# A nanobody on the sheet of ribosomal protein bS6

The surface covered by this nanobody is a stretch of β-sheet and an adjoining loop on small ribosomal subunit protein bS6, from an unclassified Candidatus Omnitrophota bacterium. Hydrophobic and aromatic side chains lie among charged ones on the strands, and the loop presents a tyrosine.

Target sequence: MNDYEGLFITKSDLKEEELKNVLKVITDVIAKNGGSVTKEENWGKRQLAYPIKKAKEAYYHKIDFTAPTDSITKMEGAYRLNADILRTMITRK

Starting nanobody: QVQLVESGGGLVQPGGRLRLSCAASGFASGIFLTQWYRQSPGTERELVAAIWFIGGVIDYGDSVKGRFTISRDNAKTTVYLEMNSLKPEDTATYYCSADDKDGEYWGRGTQVTVSS

Co-folded model of the target and the binder:
């Protein structure tokens, strides 16, 4: 079990319910892979200084969590398949 | 007080090299992204390179791939742009930008001129 920080960048054109669903997907994937969320921060909608997957703005979600070391690649694979998640960045603390 | 200071610009001949530095200070929250942009008079600002401090993701503009390298020191207070094989079309004002959770911040820029 190690401590991680993750920055998740999601589509800006999500309605409130869709945003809740994307956030739930993010946290469910962590839990499904043996992790636990320790802190969530909504950094809000921000303009991207350069396009990411053709998006010029996005929502930023900072999520701190614990997880087994060998689970991170599985999580990244799951997030890559979600069209509402533009970029996933995870670093061991 | 948040501050970004670029340095290392100058006049260099084609084929030469320079290293730009972006020194950051006064950030209460951790910086998660630092970027280099450039702009010539009469043109739009162009991404040169970006480094995301979470995850270590690096992006380059197409025109500089293979010639420029972005990096940071271990203290995460200075970000560098190594510029090799410089061309006259690299002539521009180079700007450093950094983001924390509260906002986006810019330096004043440093001039790079590539000319015979």
């Amino acid at each position: 079990m190690n401590d991680y920080e993750g920055l998740f960048i999601t589509k800006s054109d999500l309605k409130e319910e869709e945003l809740k669903n994307v956030l739930k997907v993010i946290t469910d994937v962590i839990a499904k892979n043996g992790g636990s969320v320790t802190k969530e921060e909504n950094w809000g909608k921000r303009q991207l200084a350069y396009p990411i997957k053709k998006a010029k703005e996005a929502y930023y979600h900072k999520i701190d969590f614990t997880a087994p070391t060998d689970s991170i690649t599985k999580m990244e694979g799951a997030y890559r398949l979600n069209a509402d998640i533009l970029r996933t960045m995870i670093t061991r603390k | 007080q948040v501050q970004l200071v670029e340095s290392g610009g100058g006049l260099v001949q084609p084929g030469g090299r320079l290293r730009l530095s972006c020194a950051a200070s006064g950030f209460a929250s951790g910086i998660f992204l630092t970027q280099w942009y450039r702009q010539s008079p009469g043109t739009e600002r162009e991404l040169v390179a970006a480094i995301w401090f979470i995850g270590g993701v690096i992006d380059y503009g197409d025109s500089v791939k293979g010639r420029f390298t972005i990096s940071r020191d271990n203290a995460k207070t200075t970000v560098y742009l190594e510029m090799n094989s410089l061309k006259p079309e690299d002539t521009a004002t180079y700007y450093c930008s950094a983001d924390d959770k509260d906002g986006e911040y810019w330096g004043r820029g440093t001039q790079v001129t590539v000319s015979s």

All structures and outcomes here are computed predictions, not laboratory measurements. Numbering is sequential along each chain and follows no antibody scheme.

At the outset, the binder's CDR2 covers target Leu7, Ile9 and Met89, while its CDR3 meets target Trp43 and Arg46. Residues from CDR1, CDR2 and the framework surround target Tyr50.

## 1. D100T

Binder Asp100, in CDR3, makes a backbone hydrogen bond to target Arg46. With D100T in place, the nanobody is predicted to bind better, and this becomes the working design. The bond persists, while binder Tyr37 stops packing against target Ala49. These contacts do not explain the gain, though shedding a negative charge may help.

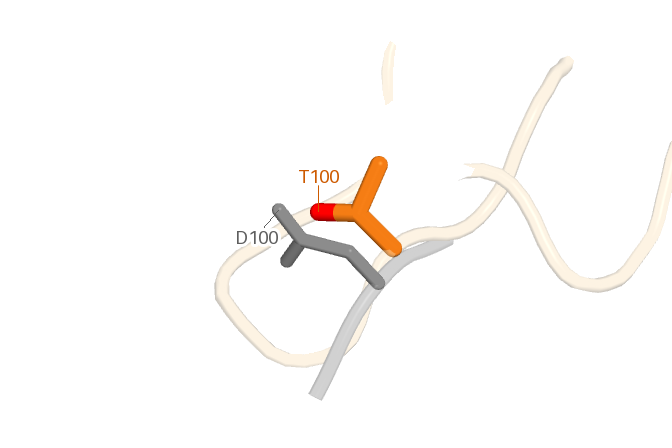
D100T, with the old side chain gray and the new one orange; target residues, blue in close-ups, are too distant to appear here. Each close-up shows one of several predicted models, with close polar atoms joined by dashes; a bond that most other predictions lack is treated as absent in the text.

## 2. K101R

Binder Lys101, in CDR3, forms a salt bridge with target Glu41, rests against Trp43 and makes a backbone hydrogen bond to Arg46. K101R probably makes no real difference to predicted affinity and is not kept. Arginine reproduces these interactions, suggesting that either long, positive side chain serves.

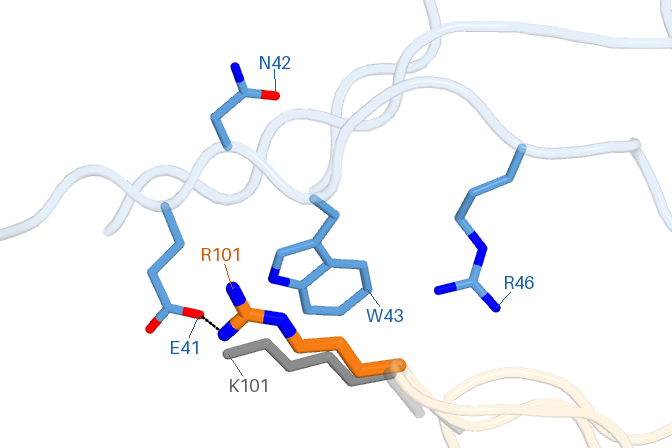
K101R beside target Glu41, Trp43 and Arg46.

## 3. G55H

Binder Gly55, in CDR2, hydrogen-bonds through its backbone to target Thr91. When G55H modifies the binder, its predicted affinity falls sharply, so glycine stays. No reliable bound arrangement emerges. A side chain here may crowd the target strand or distort the binder's backbone.

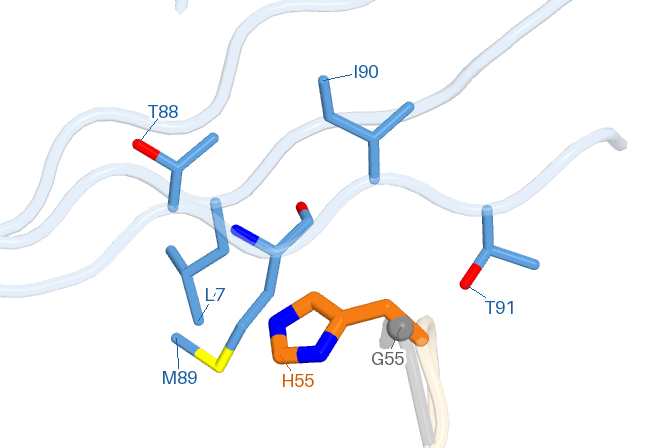
G55H laid onto the working design's pose, near target Leu7, Met89 and Thr91.

## 4. D59M

Binder Asp59, in CDR2, packs against and hydrogen-bonds to target Tyr50, and forms a salt bridge with Arg87. Modelling D59M suggests far poorer binding, and the mutation is dropped. The binder's placement becomes uncertain, plausibly because methionine cannot replace the carboxylate's polar interactions.

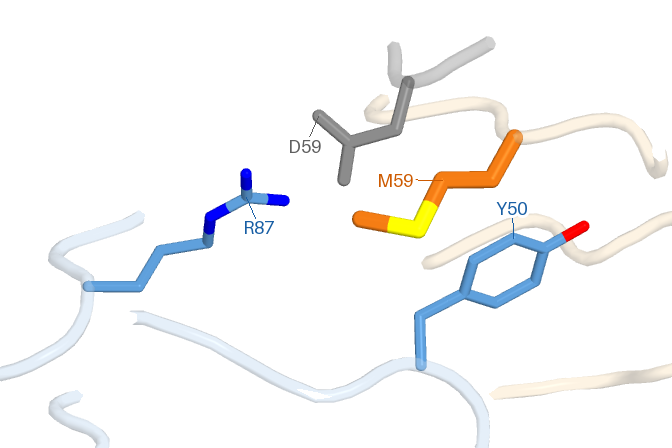
D59M beside target Tyr50 and Arg87.

## 5. Q35Y

Binder Gln35, in CDR1, lies against target Tyr50. The prediction for Q35Y is a large setback, and glutamine remains. There is no dependable structure to inspect, but the larger, rigid ring may overfill the space around that target tyrosine.

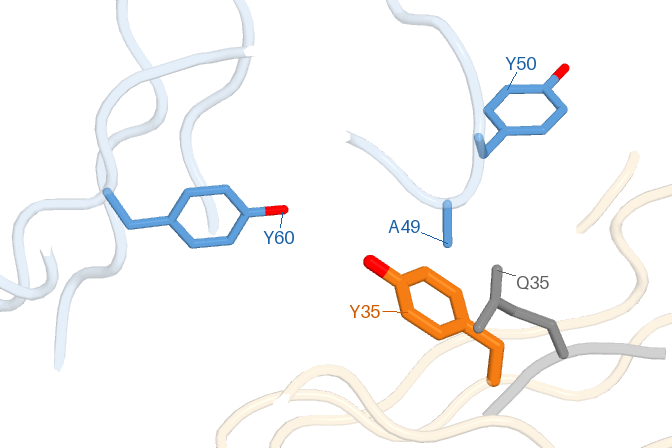
Q35Y with target Ala49, Tyr50 and Tyr60.

## 6. D59L

This step puts leucine in place of binder Asp59, the partner of target Tyr50 and Arg87. In the model, the D59L mutant looks like a long step backward and is set aside. Its bound position is unresolved. Leucine is close to aspartate in size, so charge and hydrogen bonding are probably what both it and methionine lack.

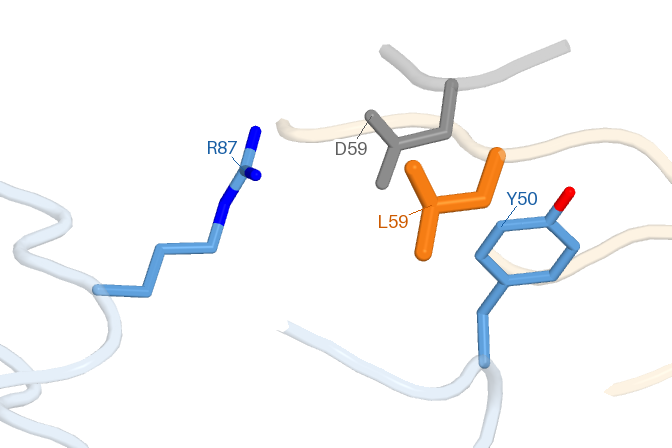
D59L beside target Tyr50 and Arg87.

## 7. G56A

Binder Gly56, in CDR2, only grazes target Thr91. With G56A in place, the nanobody is expected to bind worse, so glycine is retained. Alanine finds no lasting contact with the target. The cost may lie in loop shape, since glycine allows backbone angles that alanine disfavors.

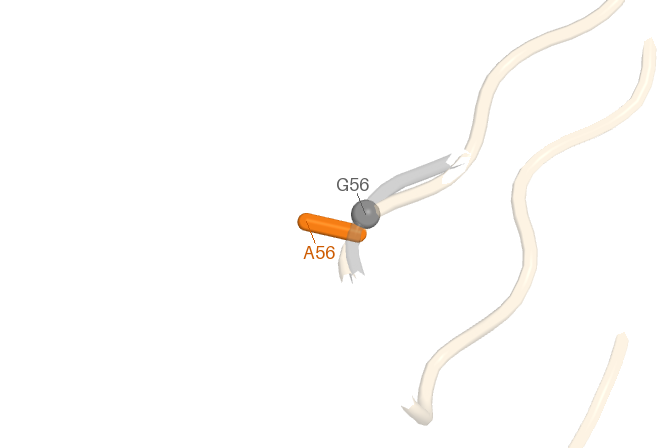
G56A, with no target residue near enough to be drawn.

## 8. I54L

Binder Ile54, in CDR2, sits against target Glu5, Leu7, Lys62 and Met89. I54L reads as a large loss in predicted affinity and is discarded. Leucine still meets target Glu5 and Leu7 and reaches Thr91, but leaves Lys62 and Met89. Because the two side chains are isomers, branching probably decides the fit.

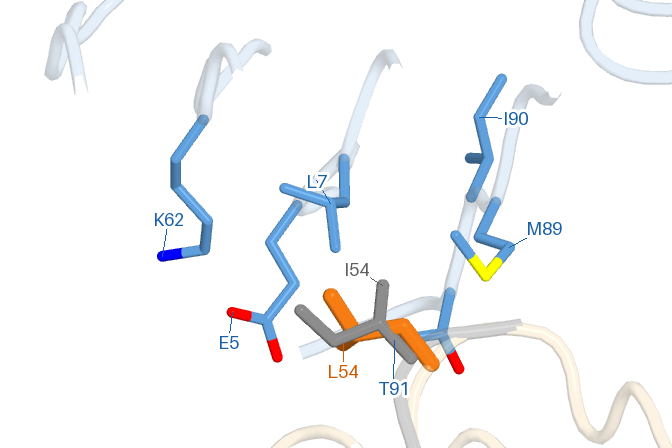
I54L among target Glu5, Leu7, Lys62, Met89 and Thr91.

## 9. F53L

Binder Phe53, in CDR2, makes only glancing contact with target Thr91. Under F53L, computed affinity holds steady, and the working design is unchanged. Leucine is equally marginal to the interface, although binder Leu33 now meets target Tyr50. The aromatic ring appears to contribute little.

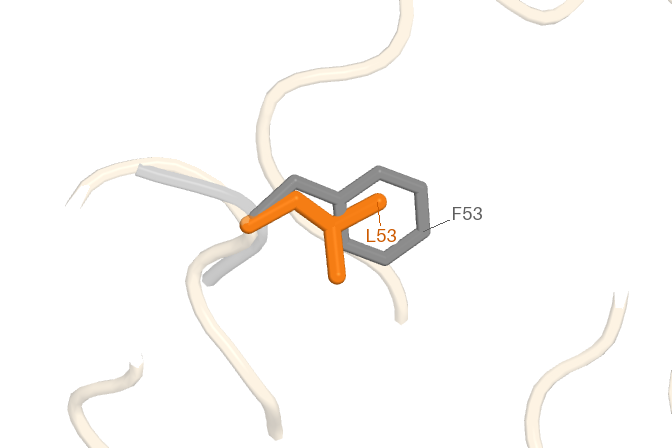
F53L, with no target residue within drawing range.

## 10. G55F

Phenylalanine now replaces binder Gly55, whose backbone bonds to target Thr91. Modelling G55F suggests poorer binding, and it is not carried forward. The ring packs against target Glu5, Gly6, Leu7, Met89 and Thr91, but the hydrogen bond disappears.

Elsewhere, binder Gln35 and Ala50 leave target Tyr50, and binder Tyr37 trades its hydrogen bond to the backbone of target Ala49 for packing. Accommodating the ring seems to shift the binder, at a cost the new contacts do not repay.

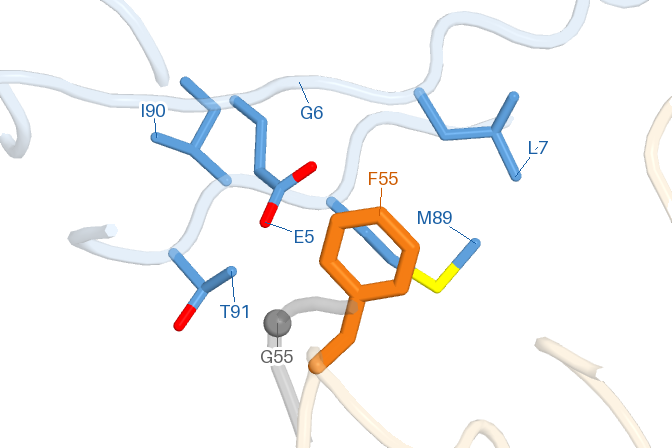
G55F against target Glu5, Gly6, Leu7, Met89 and Thr91.

## 11. F32Y

Binder Phe32, in CDR1, nestles among target Leu7, Trp43, Arg46 and Tyr60. The prediction for F32Y is a neutral change, so phenylalanine stays. Tyrosine keeps these partners except Arg46. Meanwhile, binder Ile54 reaches target Gly6, and binder Gln35 leaves target Tyr50. The shared ring probably does the useful work.

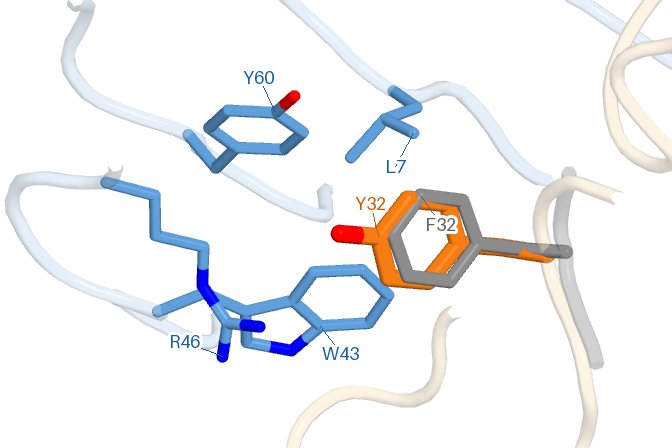
F32Y among target Leu7, Trp43, Arg46 and Tyr60.

## 12. T100F

Binder Thr100, introduced in step 1, holds the backbone hydrogen bond to target Arg46. The T100F mutant looks about even with the working design in the model, and threonine remains. The bond survives, while binder Ile54 again gains target Gly6 and binder Gln35 loses target Tyr50. Such tolerance suggests that the earlier gain comes from removing aspartate.

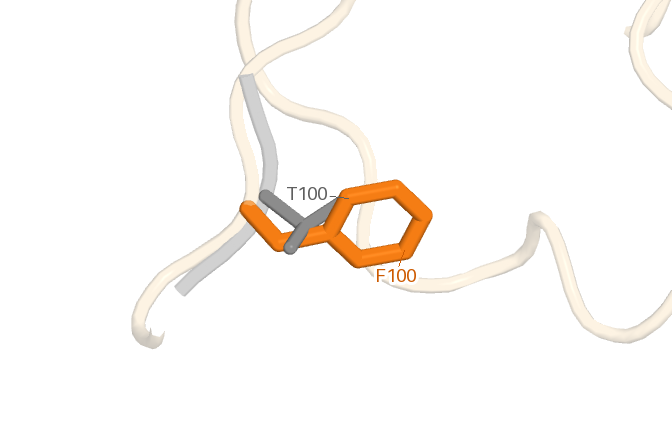
T100F, with no target residue close enough to show.

## 13. I54P

Proline replaces binder Ile54, which contacts target Glu5, Leu7, Lys62 and Met89. With I54P in place, predicted binding is weaker, and isoleucine is kept. Proline touches only target Met89, and binder Trp52 loses target Leu7. The compact ring probably cannot span the patch that isoleucine fits.

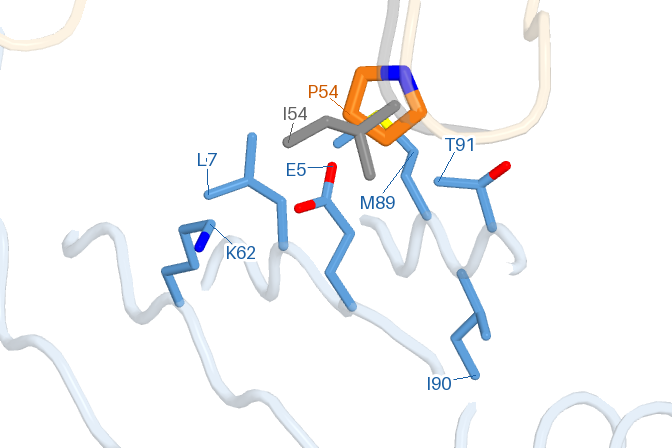
I54P near target Glu5, Leu7, Lys62 and Met89.

## 14. F32N

Asparagine replaces binder Phe32, the ring set against target Leu7, Trp43, Arg46 and Tyr60. F32N reads as a steep drop in computed affinity and is rejected. The complex cannot be modelled with confidence. Given that tyrosine is tolerated, the small polar amide probably leaves this largely hydrophobic site unfilled.

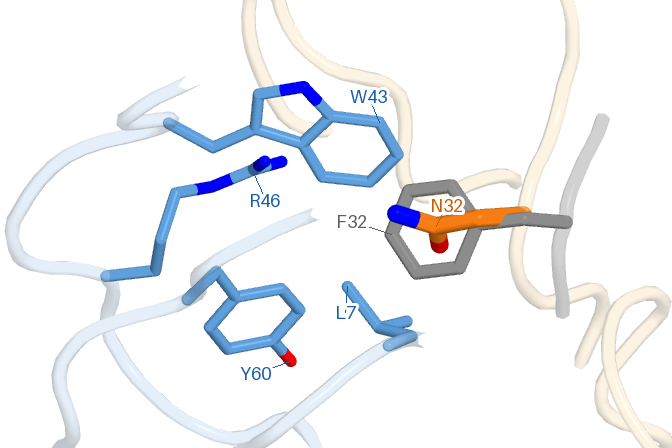
F32N with target Leu7, Trp43, Arg46 and Tyr60.

## 15. E104R

Binder Glu104, in CDR3, has no persistent contact with the target. When E104R modifies the binder, its predicted affinity rises greatly, and the mutation joins the working design. Arginine hydrogen-bonds to the backbone of target Gln47 and packs against Ala49, while binder Gln35 leaves target Tyr50.

Arginine's reach and its ability to donate hydrogen bonds likely suit this stretch of backbone. The reversal of charge may also contribute.

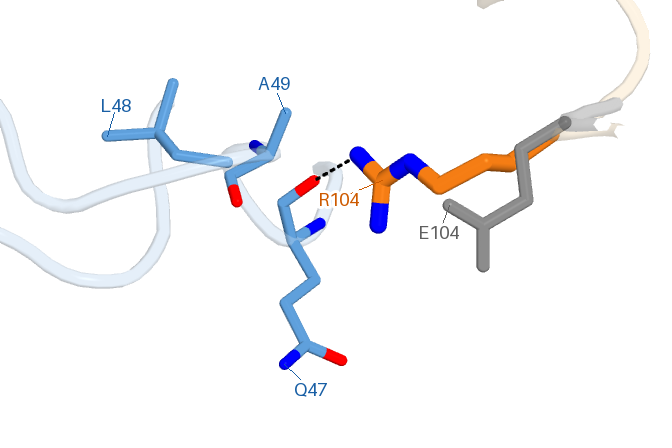
E104R beside target Gln47, Leu48 and Ala49.

## 16. D99F

Binder Asp99, in CDR3, forms a salt bridge with target Arg46 in the starting design, but now merely brushes Ala49. Modelling D99F suggests far poorer binding, so aspartate stays. No trustworthy placement emerges, and so faint a contact does not explain the loss. Aspartate may support the shape of CDR3, or phenylalanine may be too bulky.

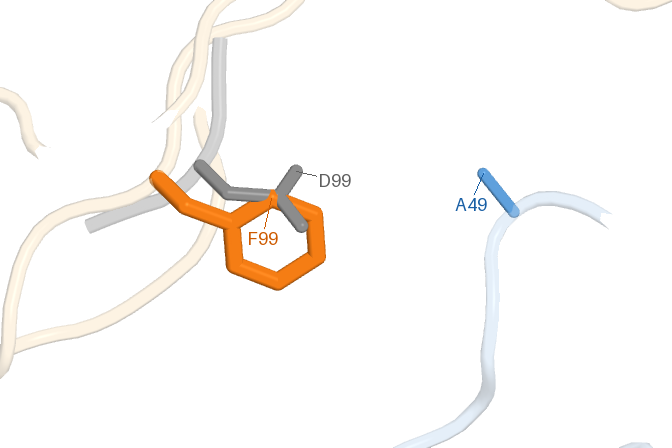
D99F near target Ala49.

## What the target asks of a binder

The best design overall carries D100T and E104R. Its interface is modelled with confidence, and it is predicted to bind far better than the starting nanobody.

Final sequence: QVQLVESGGGLVQPGGRLRLSCAASGFASGIFLTQWYRQSPGTERELVAAIWFIGGVIDYGDSVKGRFTISRDNAKTTVYLEMNSLKPEDTATYYCSADTKDGRYWGRGTQVTVSS

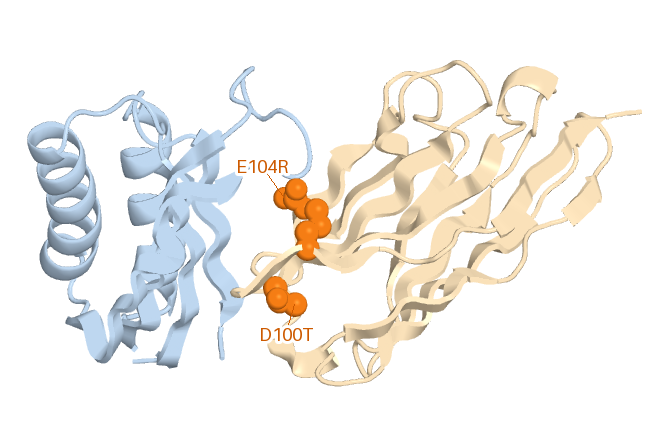
The final complex, with the target pale blue, the binder pale orange and the side chains from D100T and E104R as orange spheres.

On the sheet, the predictions favor an aromatic ring at binder position 32, isoleucine at 54, and glycine at 55 and 56. Binder Asp59 supplies the carboxylate for target Tyr50 and Arg87. Binder Trp52 bridges the sheet and target Tyr50, though no mutation tests it.

In CDR3, they favor aspartate at 99, an uncharged residue at 100, lysine or arginine at 101 facing target Glu41, and arginine at 104 reaching the backbone of target Gln47.

They disfavor bulky rings at binder positions 35, 55 and 99, hydrophobic replacements at 59, a small polar residue at 32, and even a modest change of shape at 54.